# A nanobody against a PadR family regulator

The starting design is a nanobody that lies across a largely helical face of a PadR family transcriptional regulator from Frondihabitans sp. PhB188. All structures and binding effects here are computed, not measured.

Target: MGGFGRGGDRSRRSRARPGNIRLVILALLGEAPSNGYALMKSIAERTDNAWQPSPGSMYPTLSQLVDNDLIHDTKSGGQQTFALTTEGATFEAAHTAEIDDAWNEARANTNPDGDEFLASALKLAGATKQFSFSATPEQRKAGRNKMDEARRALYSILAE

Starting nanobody: QVQLVESGGGLVQAGGSLRLSCAASGYFDFYIRDGWFRQAPGKEREGVAAMWRSSGSTLYADSVKGRFTISRDKGKNTVYLQMDSLKPEDTATYYCAAKYYVSRTTYSYQWGQGTQVTVSS

Co-folded model of the target and the binder:
Amino acid sequence: MGGFGRGGDRSRRSRARPGNIRLVILALLGEAPSNGYALMKSIAERTDNAWQPSPGSMYPTLSQLVDNDLIHDTKSGGQQTFALTTEGATFEAAHTAEIDDAWNEARANTNPDGDEFLASALKLAGATKQFSFSATPEQRKAGRNKMDEARRALYSILAE
Amino acid sequence: QVQLVESGGGLVQAGGSLRLSCAASGYFDFYIRDGWFRQAPGKEREGVAAMWRSSGSTLYADSVKGRFTISRDKGKNTVYLQMDSLKPEDTATYYCAAKYYVSRTTYSYQWGQGTQVTVSS
Repeated sequence: MGGFGRGGDRSRRSRARPGNIRLVILALLGEAPSNGYALMKSIAERTDNAWQPSPGSMYPTLSQLVDNDLIHDTKSGGQQTFALTTEGATFEAAHTAEIDDAWNEARANTNPDGDEFLASALKLAGATKQFSFSATPEQRKAGRNKMDEARRALYSILAE
Repeated sequence: QVQLVESGGGLVQAGGSLRLSCAASGYFDFYIRDGWFRQAPGKEREGVAAMWRSSGSTLYADSVKGRFTISRDKGKNTVYLQMDSLKPEDTATYYCAAKYYVSRTTYSYQWGQGTQVTVSS
């Protein structure tokens, strides 16, 4: 390995399955401070129980996030409550697409007869919503063309 | 679409003050959090201050606590960063950002174009 550019597993860590719980914890704490129990409950509720993290996955992940200075333990009233640090807020802001993908992957697992196709459809729906809030008129025109192409392609596949 | 425009940057001597403004246009429903970030040359962008829309709770980087204050107007379409006791280390391009829901599991994070703050010794 010649040492040119950035090597190693950085892109792998951003795609890793264990990272999904970490990503959604940061997103939820980005809404409000919370505790481990409430975080587990929120993940289950938002994914219609397709993803029900256990204490055995939740609490080690929370400890890791504290150790990495992305969240901190507020220790409010003796109850363990967590909140974002500014580093955590920065990380969350830089990883919005990965956070959305983590949610959509979890929700797709509620449909066992079409999980991978449904996951792709939900990721596209999420991207479309983000696009519609941010796109310029020129980008909207290009995006519409791409969506029309995809729609026609699906019909062509079905006609085969 | 929501657009954010920063203003109020400039050159100031150490110990001085500046007030940055971030005006938002477009749709404001389902806002979660307003924030200020900064990026000095050769450094990564870092969070400076945040304020949650619903609770009014604030978060500050340790390097600016007690010197910077985030606030918003009662019309809810302009966010401010009051920067007092400025230091040369505060020199950076400052960006405002807003986080809001698109759906229960999809967020949008909108950024302004940035305004330069330069603090001379």

Numbering runs sequentially along each chain, without an antibody scheme. The binder's framework residues F37, A61 and W111 rest on the target helix bearing T86, T90 and A93, where binder R33 and K99 form salt bridges with E92. Binder W52 and Y101 meet target G30 and E31, while CDR3 extends toward target R46, K129 and F133.

## Along CDR3

With binder edit Y107->W, predicted binding stays about level. The tyrosine packs against target A27, E31 and I99 and hydrogen bonds to E31 and R46. Tryptophan keeps A27 and E31 but gives up I99 and R46 while reaching W103, and binder T105 gains a hydrogen bond to target R107. The exchanges seem to cancel, and tyrosine stays.

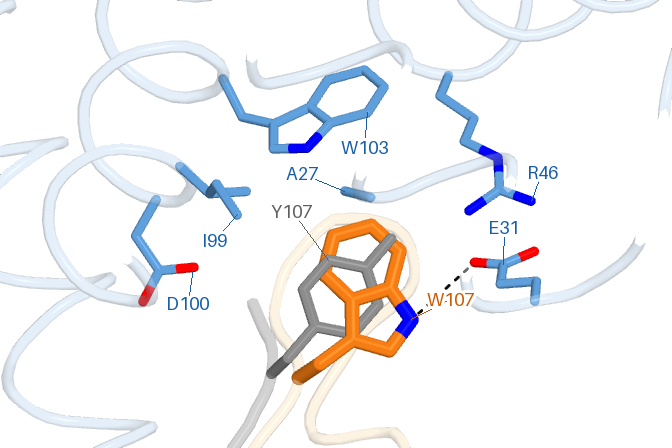
Y107->W near target A27, E31, R46 and W103, with the old side chain gray, the new one orange and target residues blue. Each close-up shows one of several predicted models, with close polar atoms joined by dashes; the text counts only contacts that most of the models share.

Once S103->R is introduced, the nanobody becomes a weaker binder in the prediction. The serine only grazes target K129, and the mutant has no reliable pose. A long cation beside that lysine could be unwelcome, but that is a guess, and serine is kept.

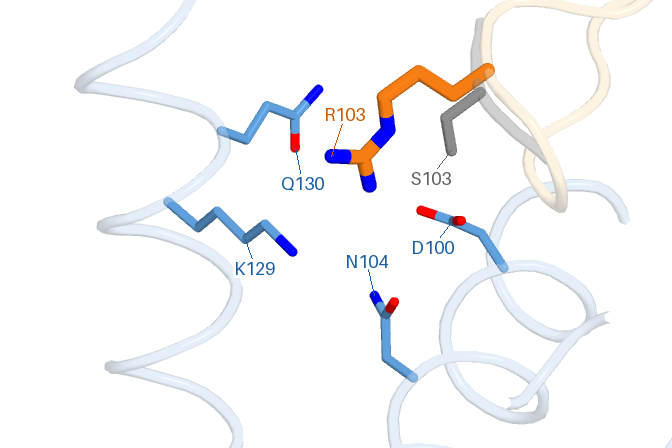
S103->R with target D100, N104, K129 and Q130.

Set against the running best, the T106->L mutant ranks about equally for predicted binding. Threonine just brushes target D100, whereas leucine packs against D100 and G126. Meanwhile, binder W52 swaps a hydrogen bond to the target E31 backbone for packing. The extra nonpolar contact brings no evident benefit and is not carried forward.

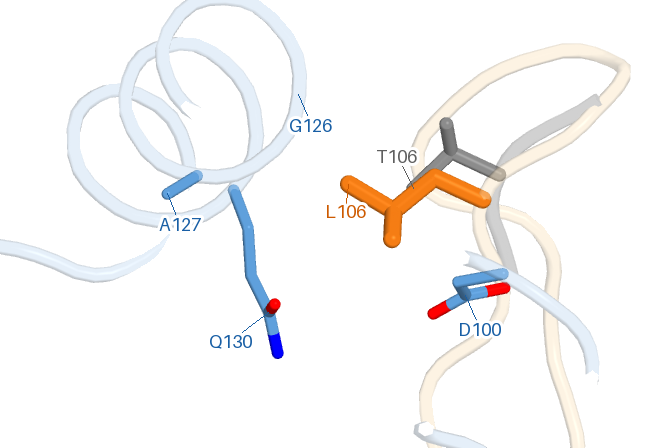
T106->L with target D100, G126 and Q130.

With Y109->W applied, modelled binding is greatly enhanced. Tyrosine rests on target A93 alone; tryptophan keeps that contact and adds packing and a hydrogen bond with T96, one helical turn along. In this pose, the larger ring plausibly helps by covering more of the helix. This mutant becomes the running best.

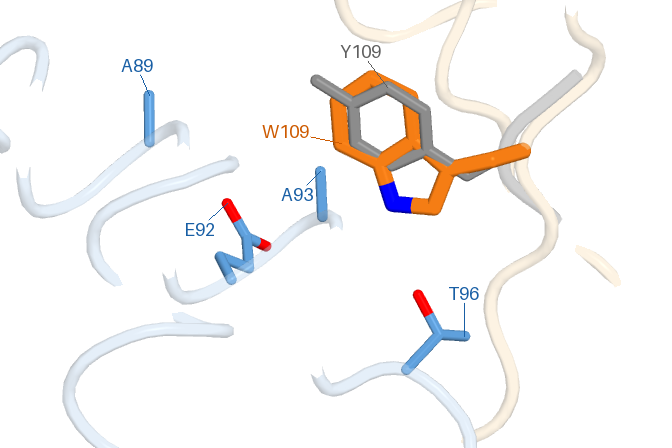
Y109->W beside target E92, A93 and T96.

## CDR2 and the acidic residues of the helical face

Were the binder to take on L59->V, the predicted result would be a large loss of binding. Both side chains pack against target T85 and T86, though binder A61 loses T86 and binder W52 gains target G30. The shorter valine may alter how this edge sits, but the contacts hardly explain so large a drop. Leucine stays.

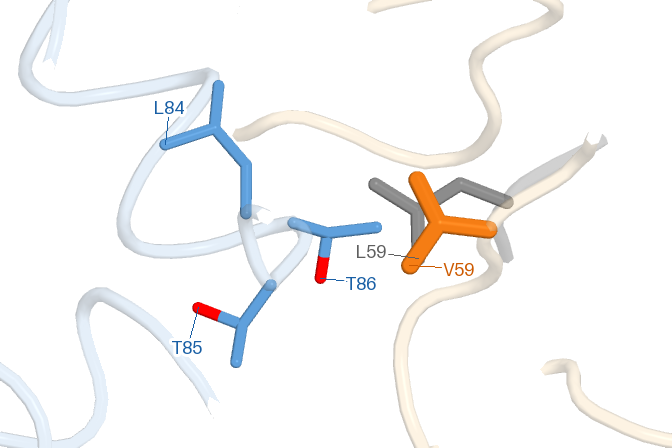
L59->V beside target L84, T85 and T86.

With W52->Y, computed binding goes up. Tryptophan hydrogen bonds to the backbone of target G30. Tyrosine bonds to the L29 backbone instead and packs along G30, E31, A32 and P33, while binder R104 gains a hydrogen bond to the target E45 backbone. A slimmer ring with a hydroxyl at its tip seems to fit this helix end better, and the edit joins the running best.

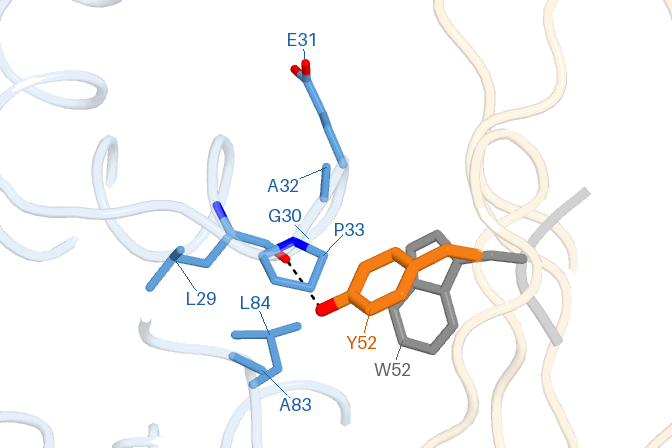
W52->Y beside target L29 through P33.

Once K99->L is introduced, the nanobody is expected to bind far more weakly. Lysine packs against target E92 and forms a salt bridge with it, whereas leucine makes only glancing contact with G30 and E92. Binder W109 picks up E92, and binder Y107 loses target I99. Removing a charged partner from the glutamate is the likely cost, so lysine remains.

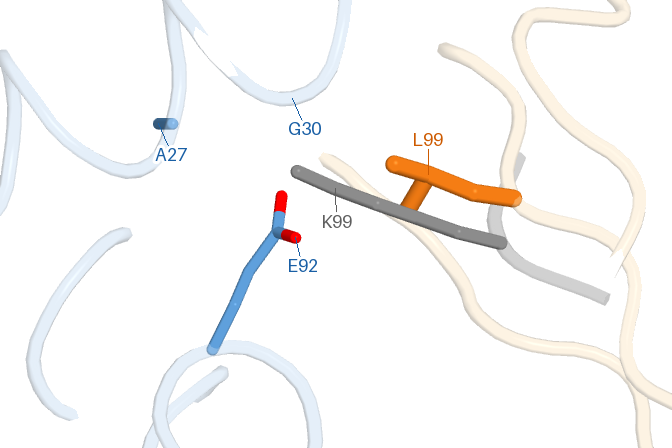
K99->L with target A27, G30 and E92.

Compared with the running best, the T106->D mutant ranks lower for predicted binding. Threonine now packs against target D100, and aspartate puts a second negative charge close to it. Binder Y107 also loses its backbone hydrogen bond to D100. Repulsion in this arrangement is a reasonable explanation, and the mutant is set aside.

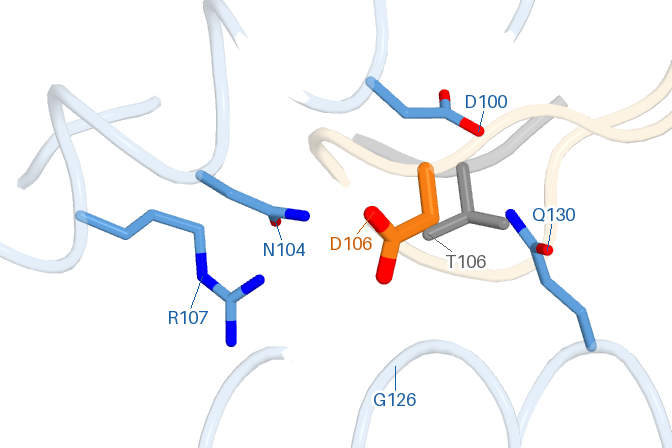
T106->D with target D100, N104 and R107.

## The target's L29 to P33 segment and the surrounding interface

With Y52->M applied, predicted binding is sharply reduced. Tyrosine supplies a hydrogen bond to the target L29 backbone and a flat surface against G30 through P33. Flexible methionine has neither ring nor hydroxyl, which may be why the mutant finds no dependable pose. Tyrosine stays.

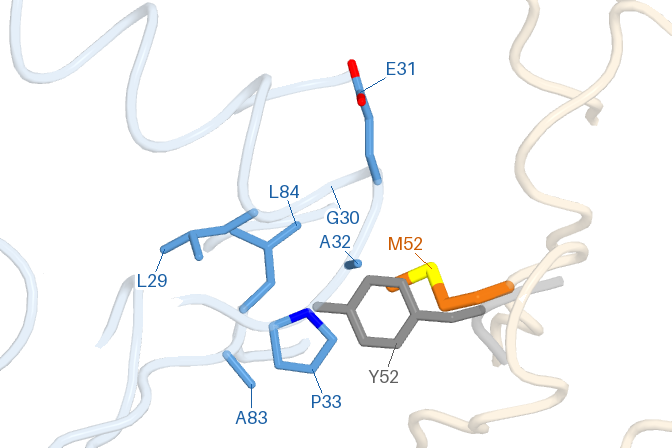
Y52->M beside target L29 through P33.

Were the binder to take on I32->F, Y52->L, Y101->F and R104->N together, the expected result would be a large loss of binding. In the running best, binder I32, Y52 and Y101 all touch target E31, and R104 forms a salt bridge with target D48. The edits remove that charge and the hydroxyls of both tyrosines, which hydrogen bond to the target. With no reliable pose and several edits at once, none can be singled out, and none is kept.

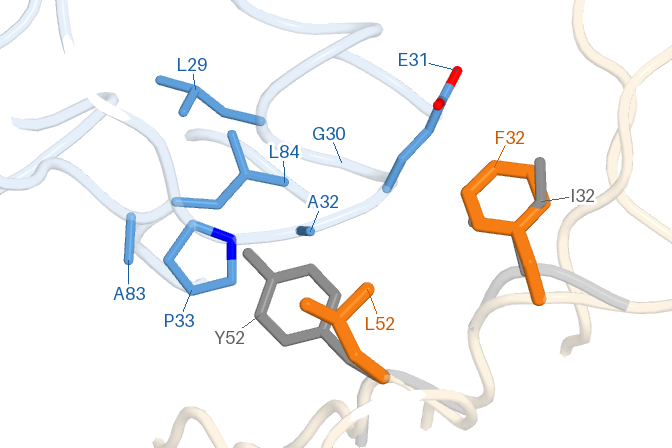
Y52->L and I32->F near target L29 through P33, with the mutant laid onto the earlier design's pose.

With I32->A, S55->D, T106->D and W109->F combined, predicted binding goes up. Binder A32 still packs against target E31, and D55 grazes target P33 where serine had no steady contact. F109 loses the hydrogen bond to target T96 but packs along E92, A93 and T96, and binder Y52 trades target G30 for A83. Binder D106, which on its own sat close to target D100, now forms a salt bridge with K129, suggesting that its effect depends on how the loop sits. No single edit can claim the gain, and all four enter the running best.

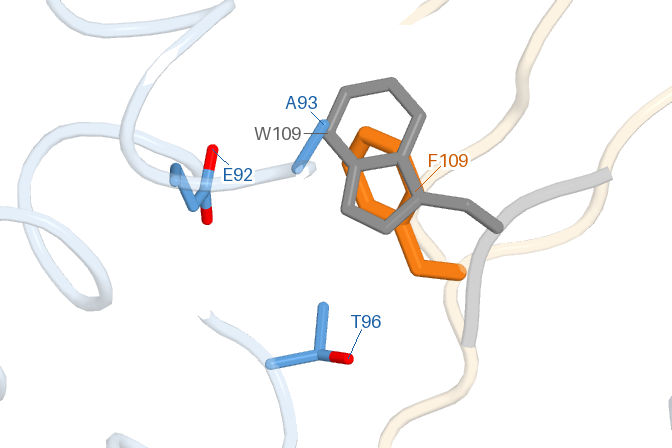
W109->F beside target E92, A93 and T96.

Once F109->M is introduced, the nanobody is predicted to bind neither more tightly nor more weakly. Phenylalanine lies along target E92, A93 and T96, whereas methionine only skims E92. The contacts do not explain why this costs so little; perhaps this design leans less on position 109 than the earlier one did. Phenylalanine is retained.

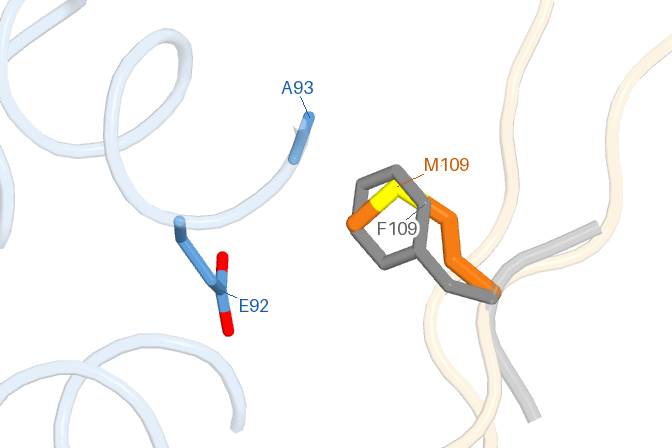
F109->M near target E92 and A93, with the old binder laid onto the new pose.

## CDR2 against the target's loop and strand

Benchmarked against the running best, the mutant with Y52->F, D55->N, L59->D and Y107->W ranks far lower for predicted binding. Binder Y52 now hydrogen bonds to the backbones of target L29 and L84, and L59 packs against L84, while D55 and Y107 make only light contact. Losing the hydroxyl or placing a charge against a leucine could each hurt, but the mutant has no trustworthy pose and the edits cannot be separated. All are dropped.

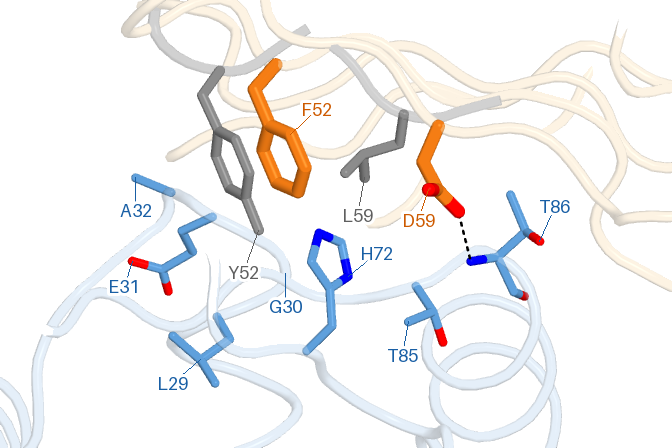
Y52->F and L59->D with target L29, E31, H72, T85 and T86.

With Y52->W applied, modelled binding is greatly reduced. Tryptophan still bonds to the target L29 backbone and packs along E31 through P33, but its other hydrogen bond goes to G30 instead of L84, and its packing shifts from A83 to L84. Tyrosine's link between helix end and strand may be what counts, although these changes look modest for such a drop. The running best stands.

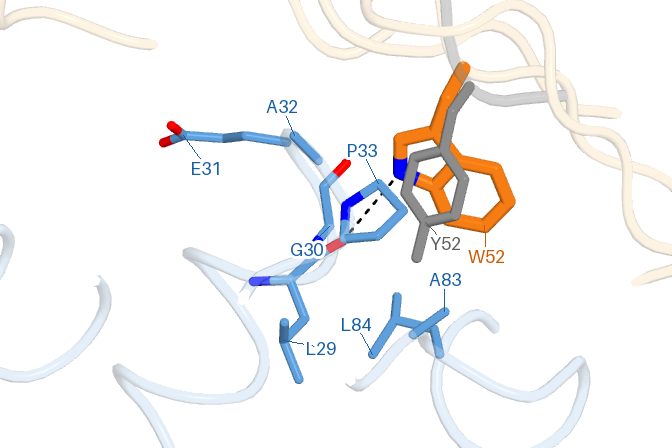
Y52->W with target L29 through P33, A83 and L84.

Were the binder to take on Y52->N, the computed result would be a large loss of binding. Asparagine can hydrogen bond, but it is probably too short to reach the target L29 and L84 backbones or cover E31 through P33 as tyrosine does. No convincing pose emerges, and the edit is discarded.

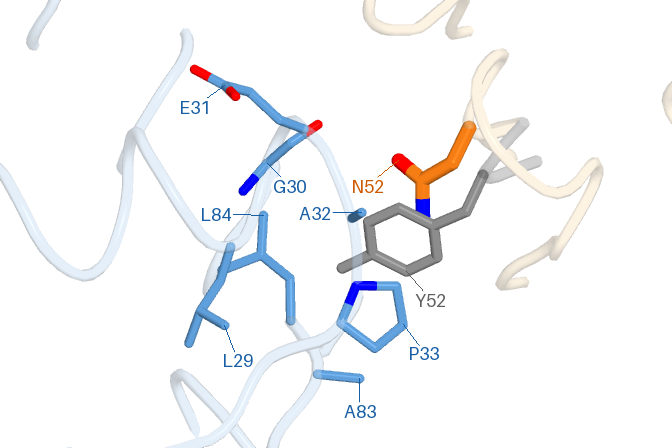
Y52->N with target L29, P33, A83 and L84.

With Y52->K, predicted binding goes down steeply. Lysine has length and a charge that might suit target E31, but it lacks the ring that tyrosine lays against that segment. The mutant has no reliable pose, suggesting that reach and charge are no substitute, and tyrosine is kept.

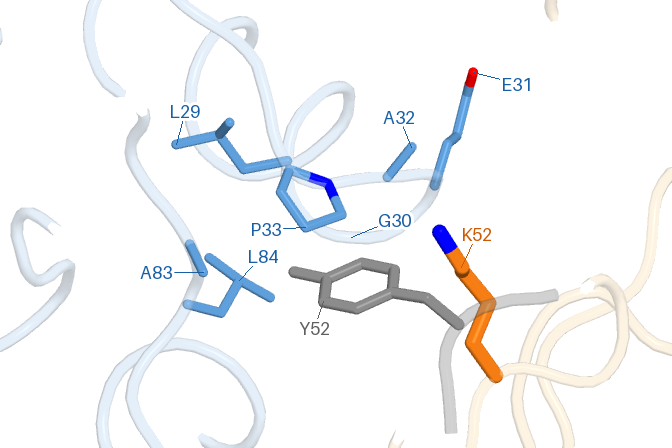
Y52->K with target L29, E31, P33 and L84.

## What this target wants

The best design overall carries I32->A, W52->Y, S55->D, T106->D and Y109->F. It is predicted to bind far better than the start, with a confidently modelled interface.

Final nanobody: QVQLVESGGGLVQAGGSLRLSCAASGYFDFYARDGWFRQAPGKEREGVAAMYRSDGSTLYADSVKGRFTISRDKGKNTVYLQMDSLKPEDTATYYCAAKYYVSRTDYSFQWGQGTQVTVSS

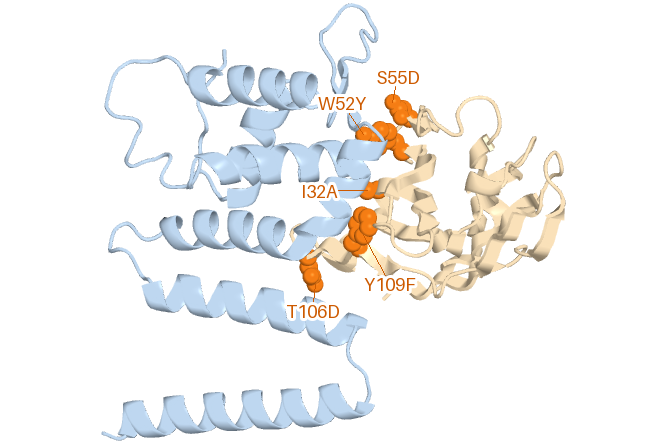
The whole final complex, with the target pale blue, the binder pale orange and side chains that differ from the start as orange spheres.

Above all, the predictions favor tyrosine at binder position 52, packed against target E31 through P33 and A83 and hydrogen bonded to the L29 and L84 backbones. Tryptophan, methionine, asparagine and lysine each fare much worse in its place. They also favor lysine at binder 99, which shares target E92 with R33, and leucine at 59, beside target L84. Avoid leucine at 99 and valine at 59.

Binder F37, A61 and W111 supply nonpolar packing along the target helix from T86 to A93, though none is varied here. Position 109 meets the same helix: tryptophan beats tyrosine in the starting design, while phenylalanine and methionine do about equally well in the final one.

Around CDR3, the final model pairs opposite charges, binder R104 with target D48 and binder D106 with target K129. That aspartate is favored only as part of a combination, since alone it sits near target D100 and lowers predicted binding. The predictions also disfavor arginine at binder 103 and show no gain from extra bulk at 106 or 107.